Biochemist: What surface does this minibinder cover? The target is an unannotated protein from an Actinomycetes bacterium, possibly just one domain of it.

Target: MADLVGAVLTGGASRRMGRDKAVIQIEGARMVDRVAAALAAAGCSNVVAVGPRQLAGDLAHIDDLYPGEGPLGGVLTAMGSVASVDSWLCVVACDLPWLDVDSIDALHRAVASAAAAGQNAAEVDVVVARTDRVEPLCALWNPRCRDAVQQAFDSGQRSVLEVFKALNVIEVPVRPLALRNVNTPEDLPTS

Starting binder: MSPELVREFEEVARRMRPREPSMVPAFLELGRQSSDPRLVLRNMRRTLEQLEARRRAREAERR

A model of the two together, with the target as the first chain:
Amino acid sequence: MADLVGAVLTGGASRRMGRDKAVIQIEGARMVDRVAAALAAAGCSNVVAVGPRQLAGDLAHIDDLYPGEGPLGGVLTAMGSVASVDSWLCVVACDLPWLDVDSIDALHRAVASAAAAGQNAAEVDVVVARTDRVEPLCALWNPRCRDAVQQAFDSGQRSVLEVFKALNVIEVPVRPLALRNVNTPEDLPTS
Amino acid sequence: MSPELVREFEEVARRMRPREPSMVPAFLELGRQSSDPRLVLRNMRRTLEQLEARRRAREAERR
């Protein structure tokens, strides 16, 4: 199977809510750490936090090249850090603290299945999680699409979903509870 | 998960995040939720080997 590199997006929500979601703790662990742990447990060879340095803690860290410009800038920043064309980049928002290994494995198997079926893996740009809707900040990105994403960003695009329209995207069903957002501690289930 | 497998998860998780003991239960939960906990443990061990190699390199530079 293709190698995975992991990136957790930590920026983007702090101004609107006045607090950074990345550092909200669930059962004593920061949300960014929970997402990074899921990526490591799923086999990502390197996991980096993308965003402000103070949010990374002891995680590996990359400064967002496009601070304040939304998650697409974080995706581009993470793509610039991938050294190998044989590696796919798994990008996940930090507000998905329930992300599990099976969901990431499902995405990863879809990459392998396309390659094994004789489909050119170079033709698939993105494998994205789908619940009742597409979840654009839980996706595997082929680094070959970096130039196309950069061009869209340079022309003013900031929506990941809109960028998907210009790319070859495979949607993979995953269980909704794995992708439940947490914005405040009150969003947590009681049991 | 068997008690032996739980102990293996705990050992690897502690070494992966030695400054964050609260992460041990989080890694255990990832294992419990997985359809293949042994694969999860293998992935964690691969990551740990890379982390420990980087830690050794930093220690060698400090000498």

Structural biologist: An alanine-rich helix and its neighbouring loops, a hydrophobic patch bordered by aspartates. All structures and outcomes here are computed predictions, untested by experiment.

Biochemist: Each mutant is made from the best binder so far, the incumbent, and compared with it. What about glutamate in place of Ser34 and asparagine in place of Ser35?

Structural biologist: In this binder loop, Ser34 grazes target Asp102 and Ser35 hydrogen-bonds to it. Predicted binding is greatly reduced. The binder shifts and those bonds disappear; Glu34 may also be repelled by nearby target Asp100 and Asp102.

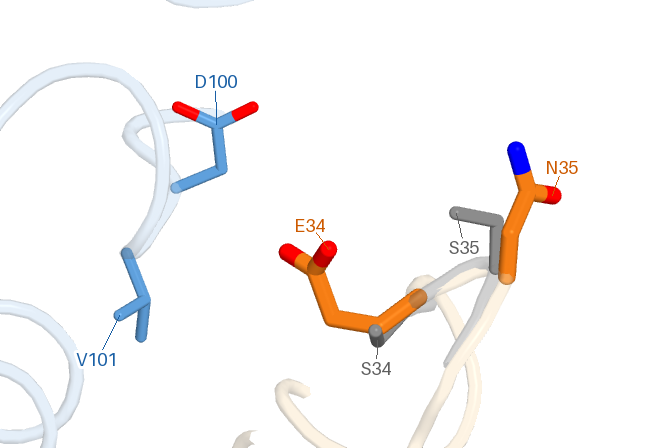
Glutamate in place of Ser34 and asparagine in place of Ser35, with old side chains gray, new ones orange, and target Asp100 and Val101 blue. Each close-up shows one of several predicted models, with close polar atoms joined by dashes; only those that persist from model to model count as bonds in the text.

Biochemist: Valine in place of Arg17 and leucine in place of Val40?

Structural biologist: Arg17, in the binder's first helix, salt-bridges target Asp33; Val40, in its third, rests against target Ala41 and Val101. Predicted affinity decreases sharply. The binder docks differently, without the bridge, and Leu40 keeps only target Val101. Either edit could be responsible.

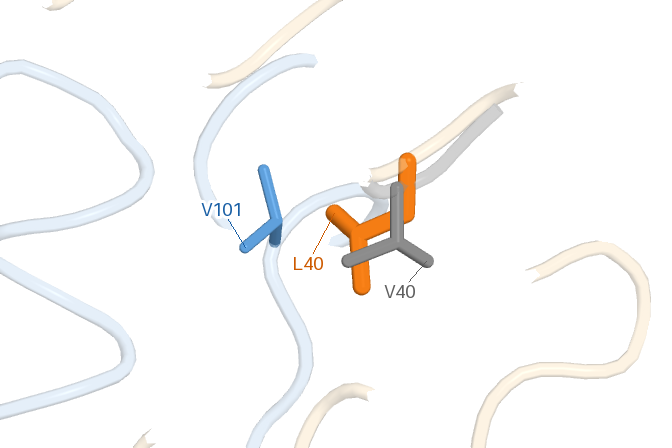
Leucine in place of Val40, with target Val101.

Biochemist: In the second helix, isoleucine in place of Ala26, tryptophan in place of Phe27, valine in place of Leu30 and glutamate in place of Gln33?

Structural biologist: Phe27 touches target Ala37, and Leu30 covers target Ala37, Ala38, Ala41 and Val101; the others make faint contact. This is expected to be a much weaker binder. Ile26 and Trp27 find contacts in a shifted pose, but Val30 hardly reaches, suggesting it underfills the patch.

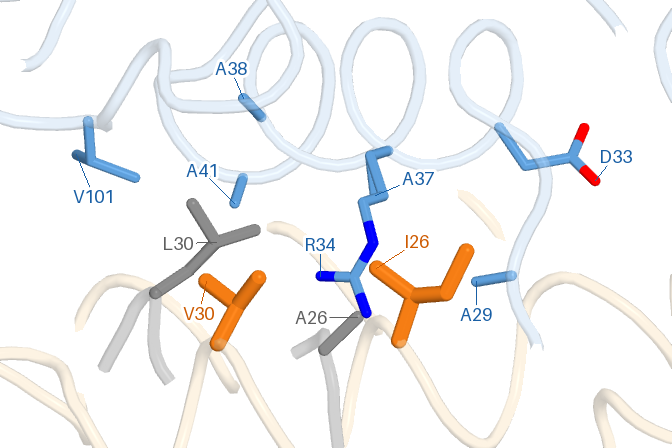
Valine in place of Leu30 and isoleucine in place of Ala26, with target Arg34, Ala37 and Val101.

Biochemist: Aspartate in place of Ser22, valine in place of Met23, isoleucine in place of Val40 and phenylalanine in place of Asn43?

Structural biologist: Ser22 and Asn43 hydrogen-bond to the target backbone at Gly28 and Ala41 respectively; Met23 meets target Asp33, and Val40 the hydrophobic patch. The combination is predicted to be severely damaging. No reliable placement emerges, so contacts cannot explain why.

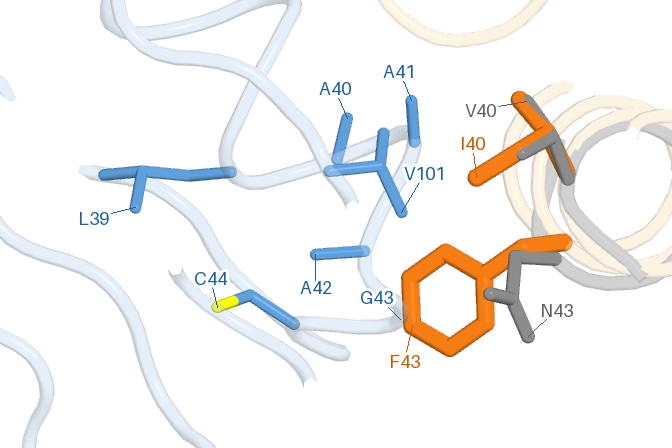
Phenylalanine in place of Asn43 and isoleucine in place of Val40, overlaid on the incumbent's pose, with target Ala41 and Val101.

Biochemist: Asparagine in place of Arg19, with leucine in place of Val40?

Structural biologist: Arg19 brushes target Asp58, while Val40 contacts target Ala41 and Val101. Predicted binding is much reduced. Leu40 keeps both partners, but binder Asn43 loses its packing against target Ala41 and Ala42. Perhaps the larger residue disturbs the third helix's fit.

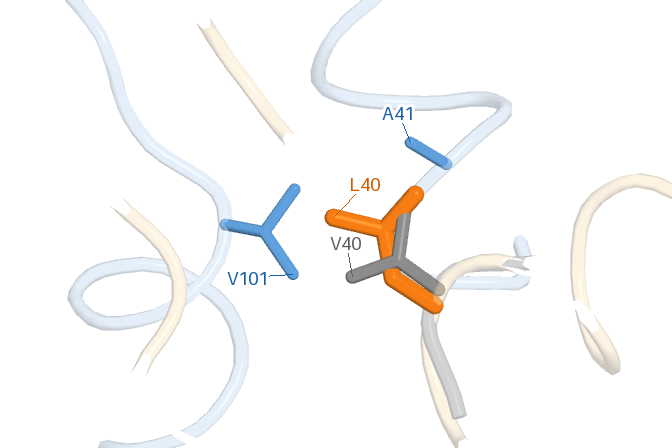
Leucine in place of Val40, with target Ala41 and Val101.

Biochemist: Glutamine in place of Glu20 and alanine in place of Leu28?

Structural biologist: Glu20, in a loop, lies near the similarly charged target Asp33 and Asp58; Leu28 has no lasting contact. The pair is predicted to diminish binding greatly. Gln20 meets target Asp58 and Leu59, but the binder shifts, losing bonds to target Gly28, Asp33 and Asp102. Leu28 might support the binder's fold.

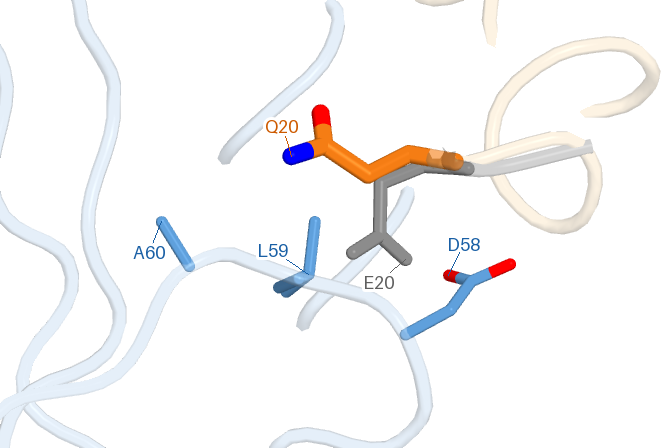
Glutamine in place of Glu20, with target Asp58, Leu59 and Ala60.

Biochemist: Isoleucine in place of Ser22 and leucine in place of Asn43?

Structural biologist: Both originals hydrogen-bond to the target backbone. Predicted affinity decreases steeply. The binder relocates, with Ile22 grazing target Ala116 and Leu43 target Glu123 and Val124, plausibly because neither side chain can make those bonds.

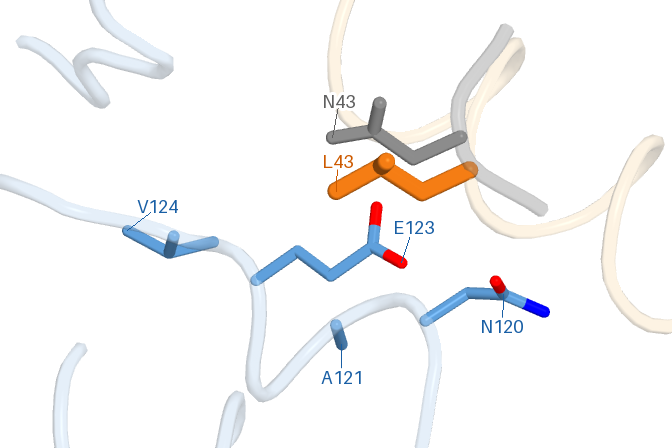
Leucine in place of Asn43, with target Glu123 and Val124.

Biochemist: Leucine in place of Met16, tyrosine in place of Arg17, phenylalanine in place of Glu20 and isoleucine in place of Ser34?

Structural biologist: Arg17 pairs with target Asp33, with Glu20 nearby; Met16 skims target Ala40, and Ser34 target Asp102. This mutant is expected to be a far weaker binder. Its position is too uncertain to reveal a cause.

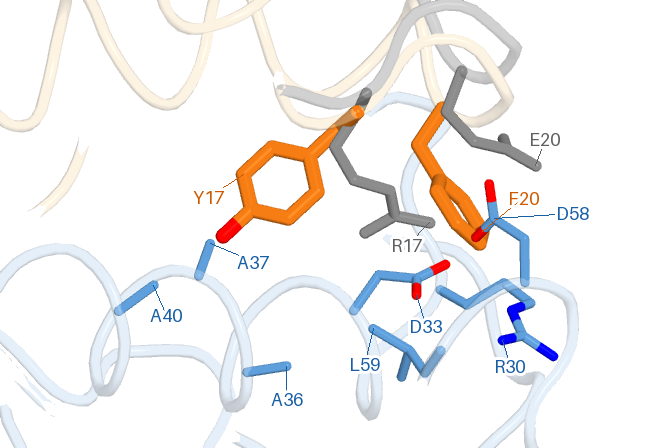
Tyrosine in place of Arg17 and phenylalanine in place of Glu20, overlaid on the incumbent's pose, with target Asp33 and Asp58.

Biochemist: Isoleucine in place of Arg19, serine in place of Glu20, alanine in place of Ser34 and lysine in place of Leu39?

Structural biologist: All sit near target aspartates, with Leu39, in the third helix, just reaching target Asp105. Predicted binding is improved, making this the incumbent. Lys39 salt-bridges that aspartate and hydrogen-bonds to the backbone of target Ala42. Binder Ser22 switches to target Arg30 and Asp33, while binder Arg17 loses its bridge. Better charge matching probably helps, though no edit is isolated.

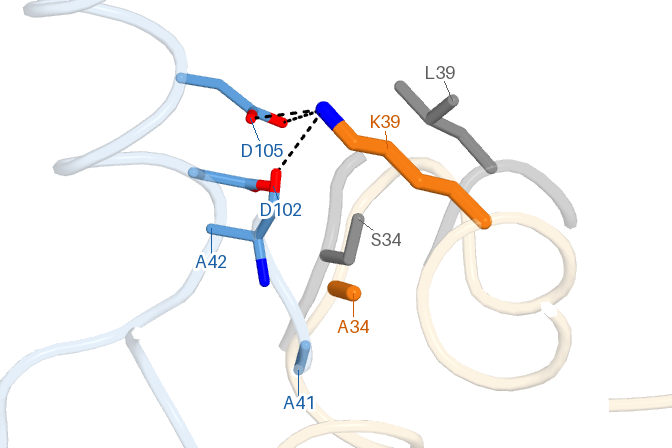
Lysine in place of Leu39 and alanine in place of Ser34, with target Ala42, Asp102 and Asp105.

Biochemist: Leucine in place of Ile19, phenylalanine in place of Val40, aspartate in place of Asn43 and lysine in place of Arg58?

Structural biologist: Ile19 grazes target Asp58, which binder Arg58 salt-bridges; Val40 and Asn43 hold target Ala41. These edits are predicted to be very damaging. Phe40 still packs, but the bridge and the hydrogen bond from position 43 vanish. Aspartate cannot donate to a backbone carbonyl, which may contribute.

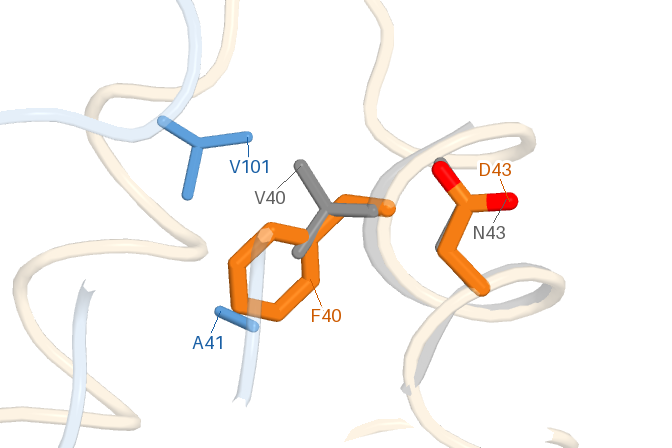
Aspartate in place of Asn43 and phenylalanine in place of Val40, with target Ala41 and Val101.

Biochemist: Arginine in place of each of Ile19, Pro25 and Asn43, and leucine in place of Lys39?

Structural biologist: Ile19 skims target Asp58, Pro25 lies against target Gly28 and Ala29, Asn43 bonds to target Ala41, and Lys39 to target Ala42 and Asp105. Predicted affinity decreases. Arg25 gains a hydrogen bond to the backbone of target Glu27, apparently too little to offset the bonds lost at binder positions 39 and 43.

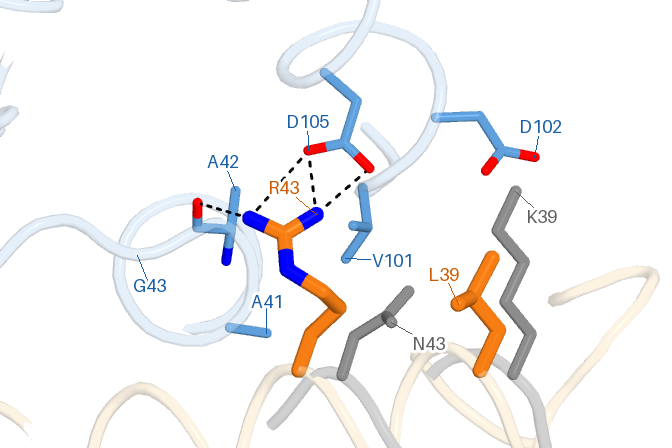
Arginine in place of Asn43 and leucine in place of Lys39, with target Ala41, Ala42 and Asp105.

Biochemist: Glutamine in place of Ser22, tyrosine in place of both Leu30 and Asn43, and phenylalanine in place of Met44?

Structural biologist: These line the target helix, from Ser22 at target Asp33 to Met44 at target Ala40 and Ala41. Predicted binding is greatly reduced. There is no dependable pose, so crowding by the rings is only a guess.

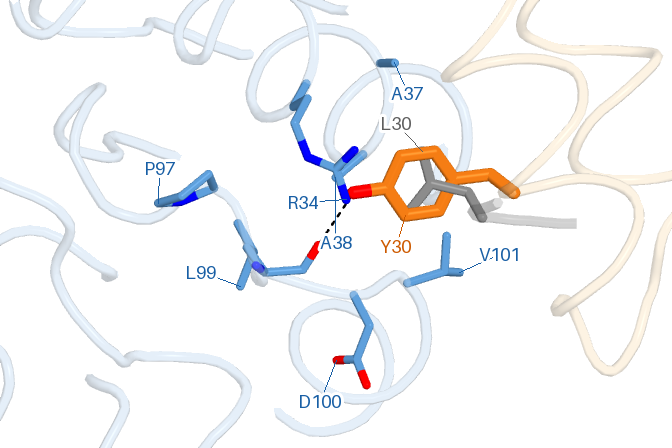
Tyrosine in place of Leu30, with target Ala37, Ala38 and Val101.

Biochemist: Glutamine in place of Ser22, tryptophan in place of Glu29, phenylalanine in place of Leu30 and asparagine in place of Arg58?

Structural biologist: Ser22 bonds to target Arg30 and Asp33, Glu29 brushes target Arg34, Leu30 fills the hydrophobic patch, and Arg58 pairs with target Asp58. This is expected to be a weaker binder. Phe30 still covers the patch and Trp29 adds little contact; losing the bonds to both aspartates may explain the decline.

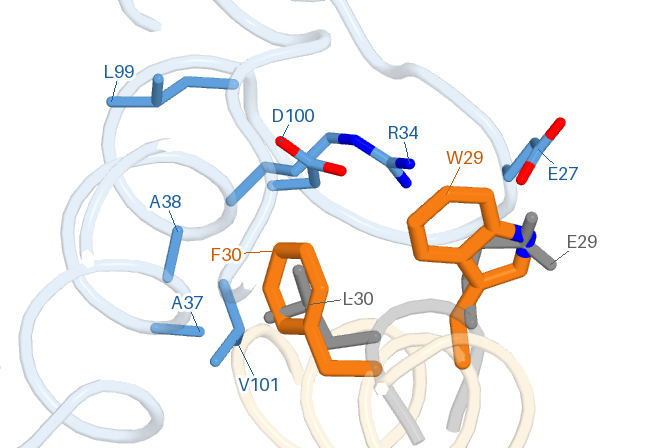
Phenylalanine in place of Leu30 and tryptophan in place of Glu29, with target Arg34, Ala37 and Val101.

Biochemist: Valine in place of Pro25 and leucine in place of Arg32?

Structural biologist: Both are in the second helix, where Pro25 touches target Gly28 and Ala29 and Arg32 has no persistent target partner. The pair is predicted to boost binding and joins the incumbent. Val25 keeps those contacts, while binder Met23 gains target Asp33 and Leu59 and binder Phe27 gains target Ala37. Some third-helix packing goes. The second helix may settle better, through either edit.

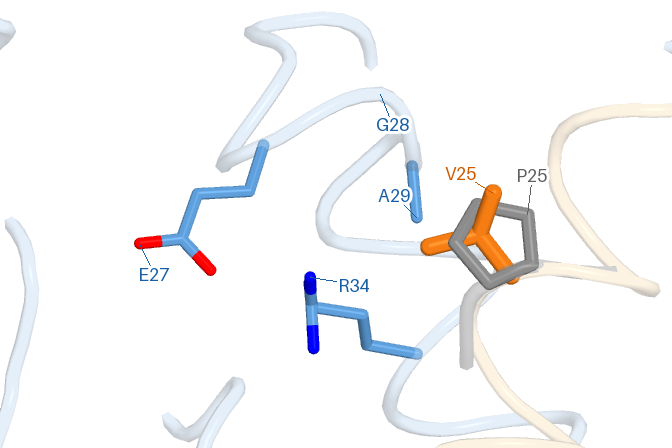
Valine in place of Pro25, with target Gly28 and Ala29.

Biochemist: Arginine in place of Ile19, proline in place of Val25, serine in place of Ala34 and alanine in place of Arg54?

Structural biologist: Ile19 and Ala34 make glancing contacts, and Val25 meets target Gly28 and Ala29. Arg54, in the third helix, bonds to the backbone of target Asp58 and lies along target Leu59 and Ala60. Predicted affinity decreases. Pro25 and Ala54 disengage and binder Ser22 loses its bonds, probably outweighing new salt bridges from binder Arg17.

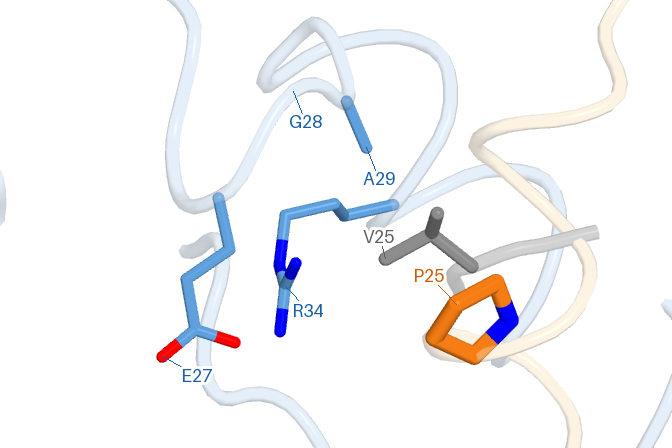
Proline in place of Val25, with target Gly28 and Ala29.

Biochemist: Aspartate in place of Ser20 and phenylalanine in place of Val40?

Structural biologist: Ser20 lightly touches target Asp33 and Asp58; Val40 sits on target Ala41. The edits are predicted to diminish binding. Asp20 brings negative charge beside both aspartates, and although Phe40 keeps its partner, binder Leu30 loses target Val101. Repulsion, bulk or both could be responsible.

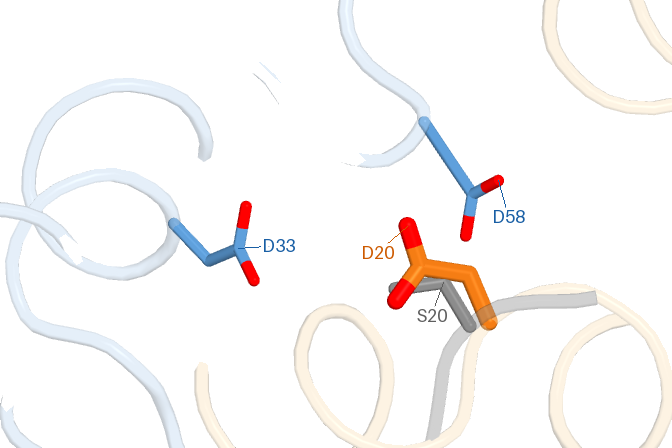
Aspartate in place of Ser20, with target Asp33 and Asp58.

Biochemist: Aspartate in place of Ala26 and arginine in place of Leu30?

Structural biologist: Ala26 nestles against target Arg34, and Leu30 against target Ala37, Ala38 and Val101. This is predicted to be highly damaging. No trustworthy pose results, but burying charge on that hydrophobic patch would probably be costly.

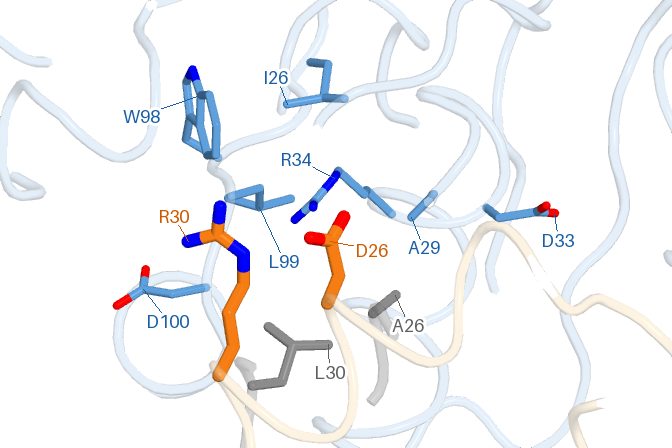
Arginine in place of Leu30 and aspartate in place of Ala26, overlaid on the incumbent's pose, with target Asp33, Arg34 and Asp100.

Biochemist: Tryptophan in place of Phe27, methionine in place of Leu30, tyrosine in place of Arg46 and isoleucine in place of Arg54?

Structural biologist: Phe27 and Leu30 cover the target's alanines. Arg46 hydrogen-bonds to the target backbone at Gly43 and Cys44, and Arg54 at Asp58. Predicted binding is reduced. Trp27 and Met30 extend their packing, but Tyr46 retains only target Ser45 and Ile54 loses contact, suggesting that the extra packing cannot replace those bonds.

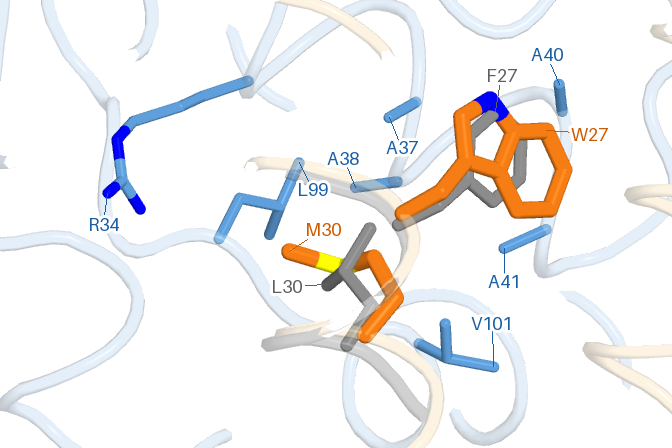
Methionine in place of Leu30 and tryptophan in place of Phe27, with target Ala37, Ala41 and Val101.

Biochemist: Which design is best overall?

Structural biologist: The incumbent carrying Ile19, Ser20, Val25, Leu32, Ala34 and Lys39, which is expected to be a much stronger binder than the starting design.

Final binder: MSPELVREFEEVARRMRPISPSMVVAFLELGLQASDPRKVLRNMRRTLEQLEARRRAREAERR

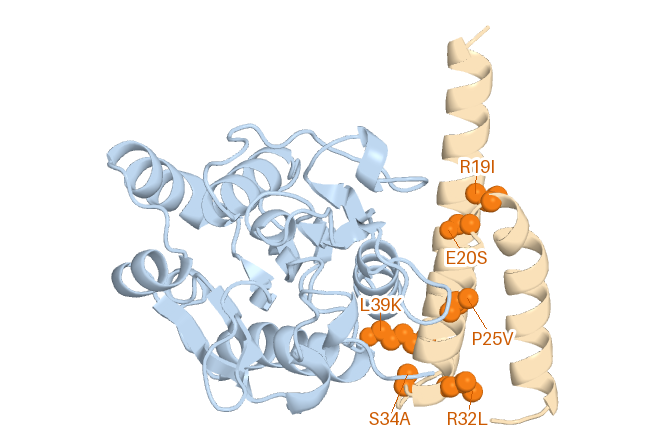
The final complex, with the target pale blue, the binder pale orange and side chains that differ from the start as orange spheres.

Biochemist: So what does this target want from a binder?

Structural biologist: Edits came in groups, so individual preferences are inferred. The predictions favor a hydrophobic binder face of Met23, Val25, Ala26, Phe27, Leu30 and Val40 over the target helix and its surroundings. Around that face, they favor hydrogen-bond donors: binder Ser22 and Ser35 for target Asp33 and Asp102, and binder Asn43, Arg46 and Arg54 for exposed target backbone. Binder Lys39 and Arg58 supply positive charge opposite target Asp105 and Asp58.

On the binder, they disfavor acidic residues at positions 20 and 34, anything larger than valine at 40, replacing Leu30, and trading those hydrogen-bond donors for hydrophobic bulk.